Scientist: The target is a DUF6968 domain-containing protein from Alphaproteobacteria, with this sequence: MDDRFVIRRTFNVDGQKVGCRFSRPKAEGQSYFCRYEIEWPEGTSSRRVGGVDEVQALLLAMQTAHTDLLIAREHDGRQVTFDNRQSLGLPVANALRDWDPDNTF

The starting nanobody, numbered sequentially along its chain, is: QVQLQESGGGLVQAGGSLRLSCAASGTISSSDLMGWYRQAPGKEREFVATIIGASKTFYADSVKGRFTISRDNAKNTVYLQMNSLKPEDTAVYYCAVIGLGPFFGEYWGQGTQVTVSS

The predicted pose of the binder on its target:
Amino acid sequence: MDDRFVIRRTFNVDGQKVGCRFSRPKAEGQSYFCRYEIEWPEGTSSRRVGGVDEVQALLLAMQTAHTDLLIAREHDGRQVTFDNRQSLGLPVANALRDWDPDNTF
Amino acid sequence: QVQLQESGGGLVQAGGSLRLSCAASGTISSSDLMGWYRQAPGKEREFVATIIGASKTFYADSVKGRFTISRDNAKNTVYLQMNSLKPEDTAVYYCAVIGLGPFFGEYWGQGTQVTVSS
């Protein structure tokens, strides 16, 4: 079941470990898709993110997962960290850099 | 794929109000993030406010309590109500959409000038 997920990072969310995993990008028609899942304590969320090739699909999936985590922090009031840091070490959309000011991406 | 057109900018005296609008052409999901940013002369563009869905909002500290972001999904439009305007609010205001659907995208409008005089 999990053999298609090949990339993983674990975050701390309100004192609980929360896994975030990314699939190997796959061609679907003329696009490539990467699925990411975030294993929230209340239930796993899942989203597919498309790109023009494998690299873009993965990068945009990481960026979108990062957005979900920042929304949880900024709008839902959750404490979200990676390795005890506020910066989560994922790509950040240019429009959202103020929500993750220490990110060097 | 998504084009954004801001309107409602202008010259206003300090203490006054303006309402900015941003109409989007193309498809925007209710789960997409929409927001307002501003850039004053000689400064970097800065975050002002965002809205996700109908009511999940976040504001920069400098505008909290004075500005209100809202969204009309039927019109594909986001609004920024700016009250109690100050000269330091003078900037070009940009609308942005961050598409979180299957195809991530970051789309920006051309900006509308807001000038607040003393």

Colleague: All structures and outcomes here are computational predictions, untested by experiment.

Scientist: What does K56D+L100A do? In the binder's CDR2, K56 lies against target H75 and forms a salt bridge with D76. In CDR3, L100 touches target T67 and hydrogen-bonds to R47 through its backbone.

Colleague: It is predicted to be strongly deleterious, with no reliable binding pose. Aspartate may repel target D76, and alanine offers less surface for packing. Either substitution could be responsible.

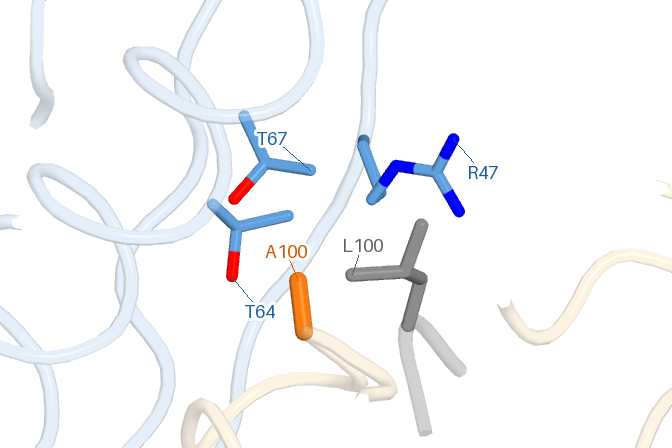
L100A, overlaid on the earlier pose near target R47, T64 and T67, with the old side chain gray, the new one orange and target residues blue. In every panel, a dashed line is a polar contact in that particular model; the discussion ignores those that don't recur across predictions.

Scientist: What about F103W+F104Y in CDR3? F103 rests on target S31, F33 and G50, and F104 on target L60, Q63 and A93.

Colleague: The modelled interface improves, and this becomes the parent sequence. Both rings keep the same partners, although binder E106 stops packing against target N94. Larger aromatics may fill these surfaces better, but the contacts don't establish why the pair helps.

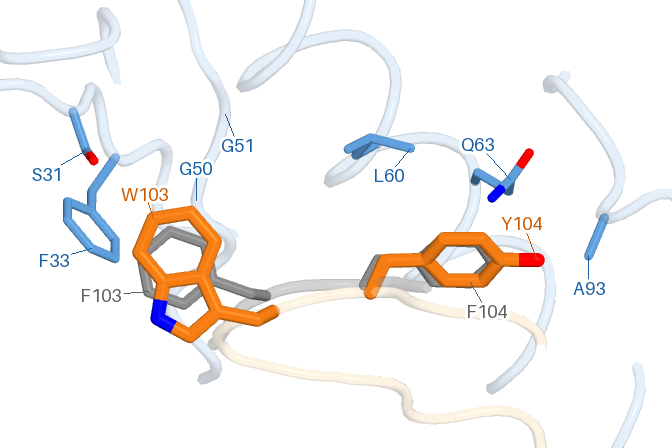
F103W+F104Y with target S31, F33, G50, L60, Q63 and A93.

Scientist: And T50L+F58Y in CDR2? T50 hydrogen-bonds to target H75 and touches W99, while F58 lies against target E74, H75 and W99.

Colleague: The modelled interface deteriorates sharply, leaving no dependable pose. Leucine cannot make threonine's hydrogen bond and may crowd the site, though the tyrosine could also be at fault.

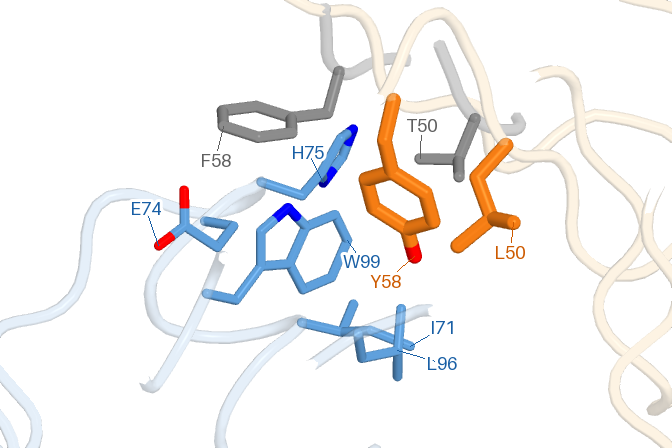
T50L+F58Y near target E74, H75 and W99.

Scientist: How does T50S+I98L fare? Binder T50 again has target H75 and W99 as partners, and I98 in CDR3 contacts target A95 and L96.

Colleague: Conservative as it looks, it is predicted to be highly deleterious, and no convincing complex forms. Serine keeps the hydroxyl but drops a methyl, and leucine moves the branch point, so exact shape may matter at one or both positions.

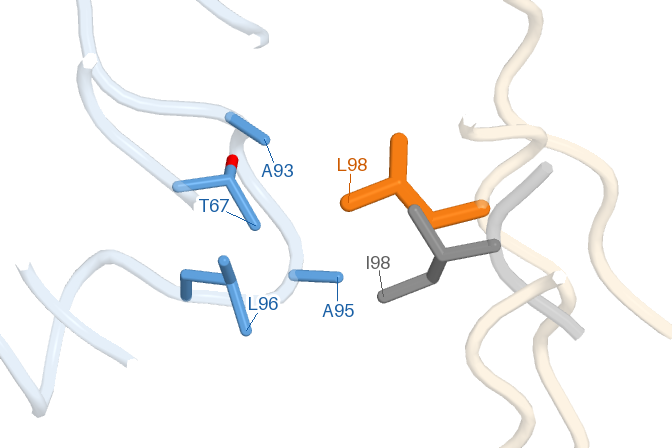
I98L near target T67, A93, A95 and L96.

Scientist: Take L33N+E106S. In CDR1, L33 sits against target L96 and W99. In CDR3, E106 hydrogen-bonds to the backbone of target N94 and A95.

Colleague: The modelled interface deteriorates severely, and the pose becomes uncertain. Asparagine brings a polar amide to a hydrophobic patch, and serine is probably too short to reach the target backbone.

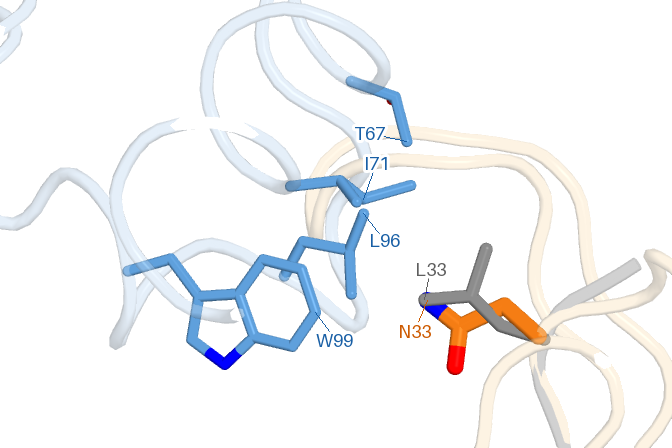
L33N, overlaid on the earlier pose near target T67, I71, L96 and W99.

Scientist: What happens with L100R+P102I in CDR3? In the parent sequence, L100 touches target T67, and P102 shares a backbone hydrogen bond with target G50.

Colleague: That pair is predicted to be beneficial and is carried forward. R100 forms a salt bridge with target D68, contacts I71 and bonds to R47 through its backbone. I102 keeps the G50 bond and adds packing against target F33. Binder E106 now touches target A95, while Y104 leaves A93. The gains apparently outweigh placing R100 near the like-charged R47.

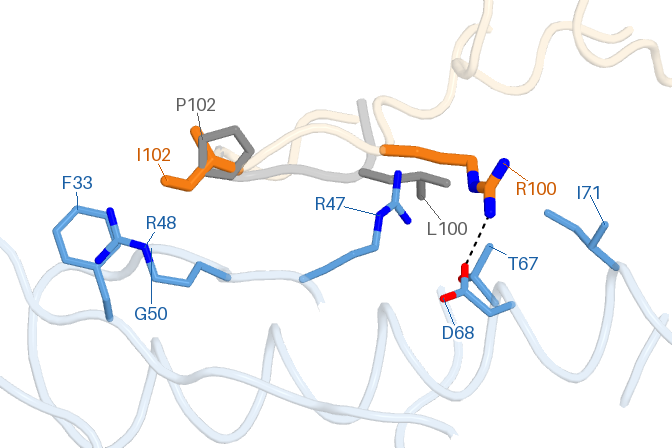
L100R+P102I with target F33, R47, G50, T67, D68 and I71.

Scientist: And I51L in CDR2, where the isoleucine only grazes target H75?

Colleague: It is predicted to be neutral, so the parent sequence stays. L51 has no consistent target contact, though binder W103 picks up target G51. Position 51 seems to contribute little directly.

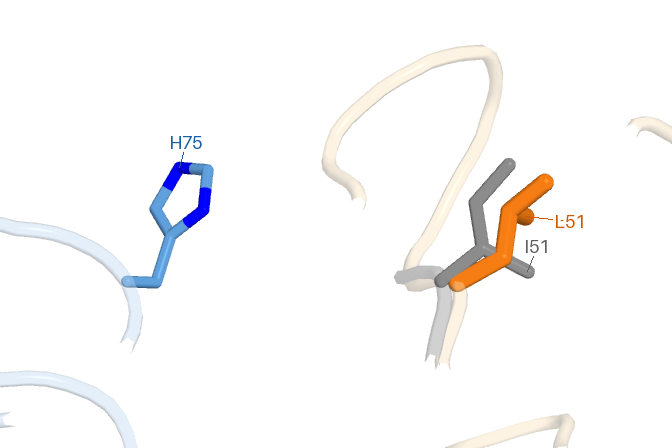
I51L near target H75.

Scientist: What about I52A+R100T? In CDR2, I52 covers target I71 and H75. Binder R100 has its salt bridge to target D68 and its contacts with R47 and I71.

Colleague: Here the modelled interface deteriorates greatly. A52 has no lasting contact, and T100 merely brushes target R47, T64 and T67. Binder L33, F47 and E106 also lose packing. Shortening both side chains uncovers target I71 and removes the salt bridge, which probably loosens the whole fit.

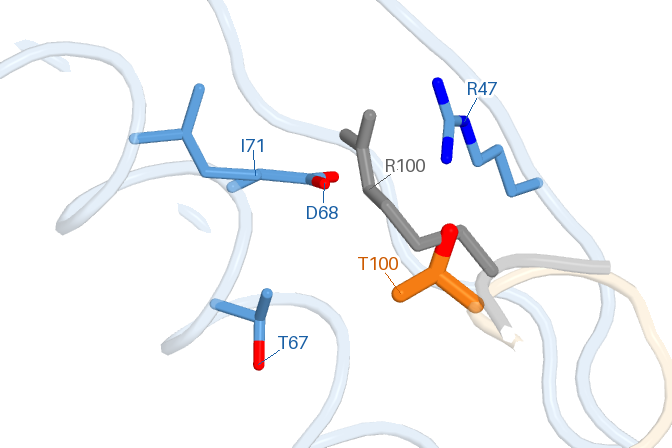
R100T near target R47, T67, D68 and I71.

Scientist: How about I98F+W103L? Binder I98 touches target A95, and W103 lies across target S31, F33 and G50.

Colleague: The design is predicted to be strongly deleterious, with no trustworthy pose. Phenylalanine may be too bulky beside target A95, or leucine may be a poor replacement for tryptophan's broad, flat ring.

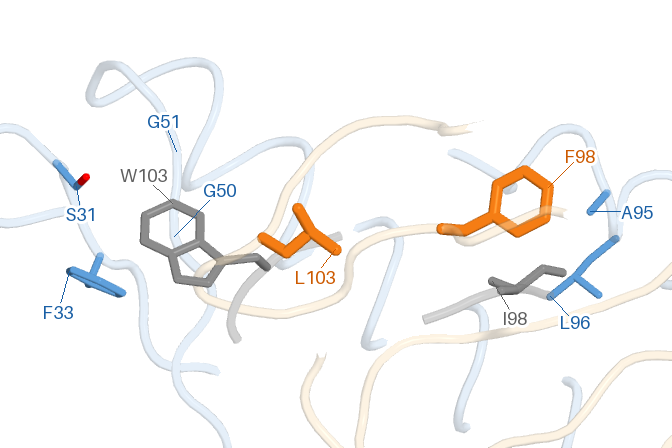
I98F+W103L near target S31, F33, G50, A95 and L96.

Scientist: What if that same binder I98, beside target A95, changes alone, as I98K?

Colleague: The modelled interface deteriorates drastically, and the binder finds no settled pose. Lysine probably buries a charge on a nonpolar surface. Together with the leucine and phenylalanine designs, this suggests a preference for isoleucine's compact hydrophobic shape.

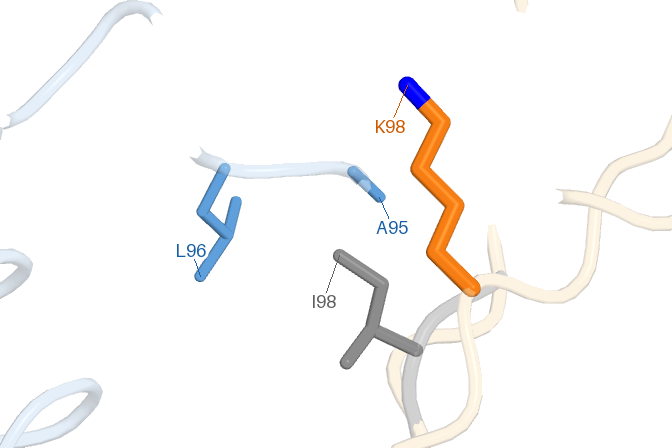
I98K near target A95 and L96.

Scientist: Consider L33M+I52L. Binder L33 contacts target W99, and I52 contacts target I71 and H75.

Colleague: This is predicted to be very deleterious. M33 touches target I71 instead of W99, L52 keeps only I71, and binder T50 loses its hydrogen bond to target H75. Staying hydrophobic is apparently not enough when the hold on H75 and W99 is disturbed.

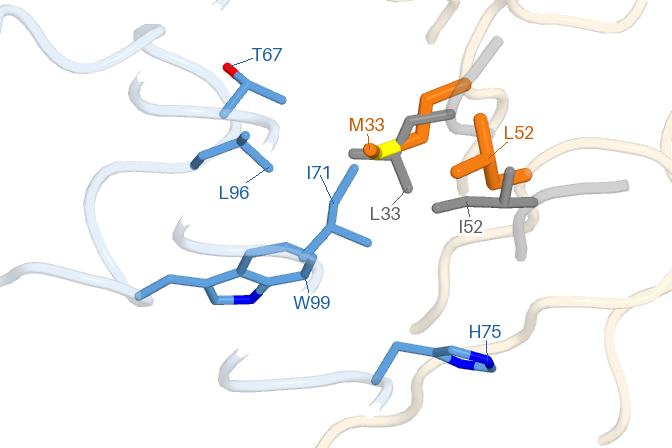
L33M+I52L with target T67, I71, H75, L96 and W99.

Scientist: What does F58Q do to the binder ring that lies against target E74, H75 and W99?

Colleague: The substitution is predicted to be neutral and is not kept. Q58 still touches target E74 and H75 and hydrogen-bonds to the E74 backbone, but it loses W99. The polar gain may offset the lost aromatic packing.

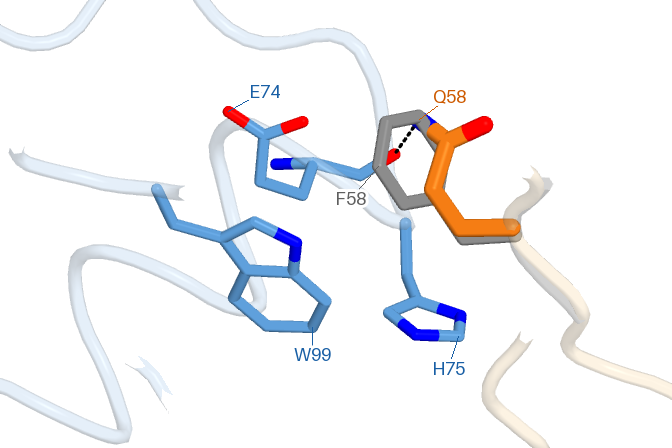
F58Q with target E74, H75 and W99.

Scientist: And T50Q, replacing the binder threonine that bonds to target H75 and touches W99?

Colleague: The modelled interface deteriorates badly, with no credible pose. Glutamine can hydrogen-bond but is probably too long. Since the leucine and serine designs also fare poorly, the site may need threonine's particular combination of small size, hydroxyl and methyl.

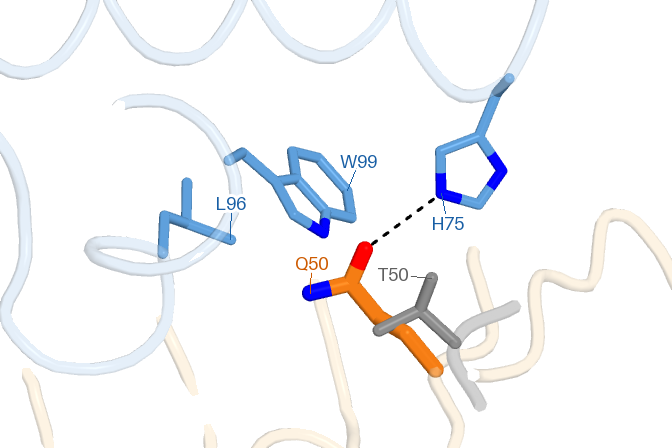
T50Q near target H75, L96 and W99.

Scientist: What about F58Y+Y104F? Binder F58 contacts target E74, H75 and W99, and Y104 contacts target L60 and Q63.

Colleague: Moving a hydroxyl between these rings is predicted to be strongly deleterious. Both keep their partners, and Y58 even adds a hydrogen bond to target E74, while binder E106 loses packing against target A95. The contacts don't explain so large a drop. Both F58Y designs do poorly, but neither isolates that substitution.

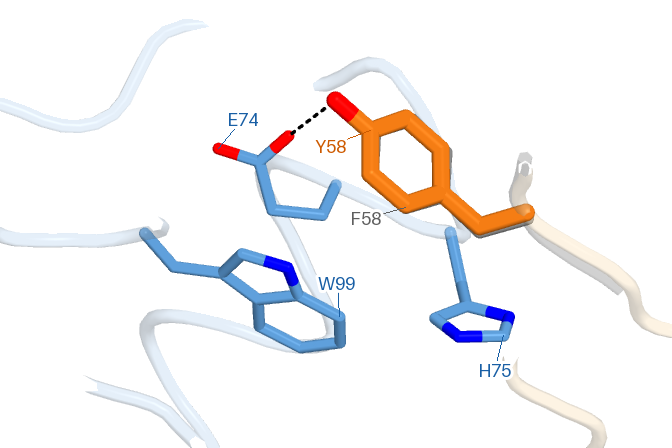
F58Y with target E74, H75 and W99.

Scientist: Take R100K+Y104K. Binder R100 engages target R47, D68 and I71, and Y104 rests on target L60 and Q63.

Colleague: The modelled interface deteriorates heavily, and no reliable pose remains. K100 keeps the charge but may not reproduce arginine's reach, while K104 replaces a ring with a charge beside the hydrophobic target L60. Their effects can't be separated.

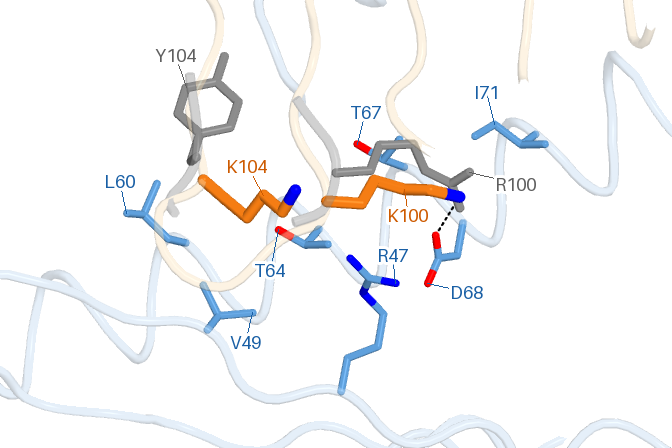
R100K+Y104K near target R47, L60, D68 and I71.

Scientist: How does F58H fare at the binder position facing target E74, H75 and W99?

Colleague: It is predicted to be beneficial and joins the parent sequence. H58 keeps those partners and hydrogen-bonds to both the side chain and backbone of target E74. Elsewhere, binder Y104 regains target A93, and E106 loses its bond to N94. Histidine seems to combine phenylalanine's ring packing with glutamine's polarity, in less space than tyrosine takes.

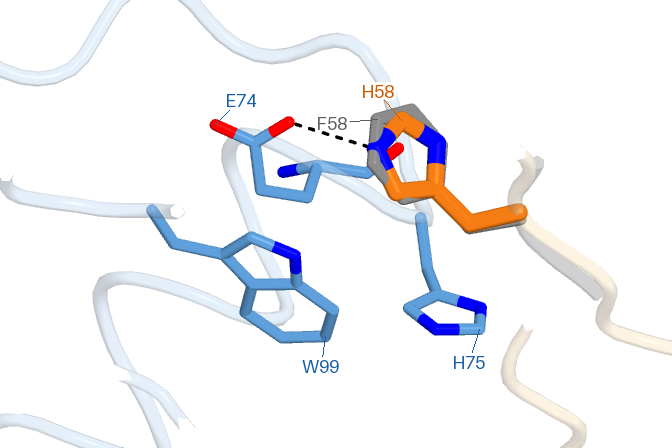
F58H with target E74, H75 and W99.

Scientist: And A54D+T57N in CDR2? A54 has no persistent target contact, and T57 only brushes target H75.

Colleague: The modelled interface improves, and both substitutions are kept. D54 still has no regular partner, and N57 only grazes target H75. However, binder S55 gains a hydrogen bond to target D76, while K56 loses its salt bridge there and Y104 leaves target A93. The benefit may be indirect, through the shape of the loop.

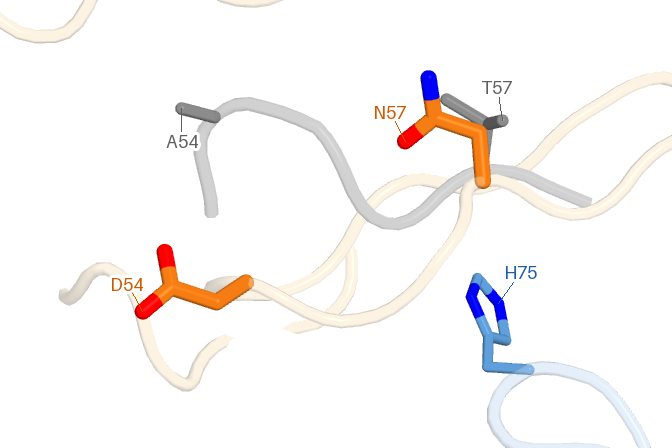
A54D+T57N near target H75.

Scientist: What about S55G+K56H? Binder S55 hydrogen-bonds to target D76, and the K56 backbone bonds to target H75.

Colleague: The pair is predicted to be deleterious, though less so than the earlier losses. H56 keeps the backbone bond and adds one to target D76, but G55 has no stable contact. Histidine may not make up for the lost serine bond, or glycine may make the loop too flexible.

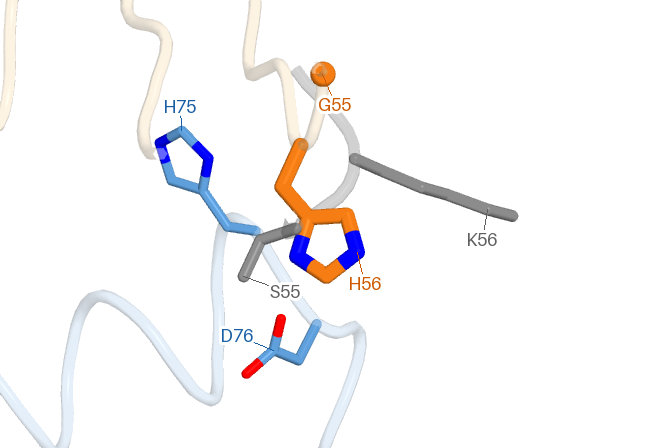
S55G+K56H with target H75 and D76.

Scientist: And S31E in the binder's CDR1, where the serine has no steady partner on the target?

Colleague: The modelled interface is about as good as before, so the parent sequence stands. E31 forms a salt bridge with target R47, but an exposed charge pair may gain little over interacting with water.

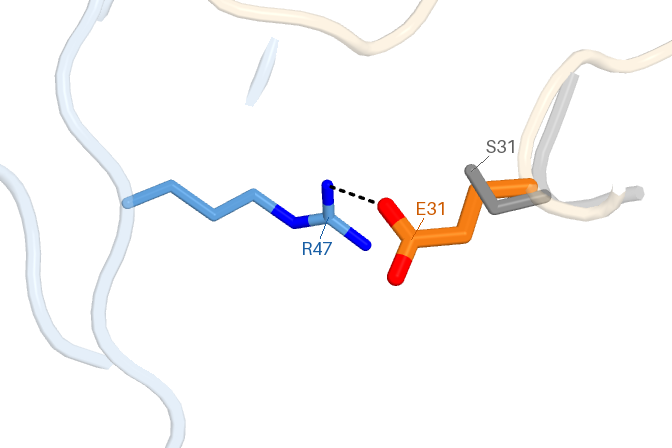
S31E with target R47.

Scientist: Which design is best overall?

Colleague: The one carrying A54D+T57N+F58H+L100R+P102I+W103F's reverse, F103W, together with F104Y. Its predicted interface is confident and far better than the starting one: QVQLQESGGGLVQAGGSLRLSCAASGTISSSDLMGWYRQAPGKEREFVATIIGDSKNHYADSVKGRFTISRDNAKNTVYLQMNSLKPEDTAVYYCAVIGRGIWYGEYWGQGTQVTVSS

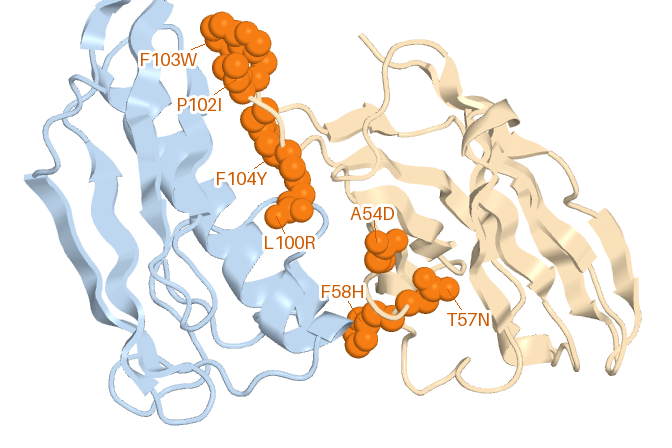
The final complex, with the target pale blue, the binder pale orange and side chains that differ from the start as orange spheres.

Scientist: So what does this target want from a binder?

Colleague: The predictions favor a close fit around target I71, H75, L96 and W99, supplied by binder L33, T50 and I52. At position 58 they favor a small polar ring that reaches target E74 while touching W99, and nearby, serine at 55 bonding to target D76. Compact I98 sits against target A95, whose backbone bonds to binder E106 and framework Y37. Framework F47 and W108 add packing against target D98 and A95, respectively.

In the rest of CDR3, they favor arginine at 100 facing target D68, isoleucine at 102 against target F33, and broad aromatics at 103 and 104 covering the target's F33 and L60 surfaces. These preferences come from paired substitutions, so individual credit is uncertain.

The predictions argue against lengthening binder T50, putting a charge at 98, or shortening 52 and 100 together. Even conservative swaps among these closely packed residues can be costly, and an extra hydrogen bond or salt bridge does not by itself make a better modelled interface.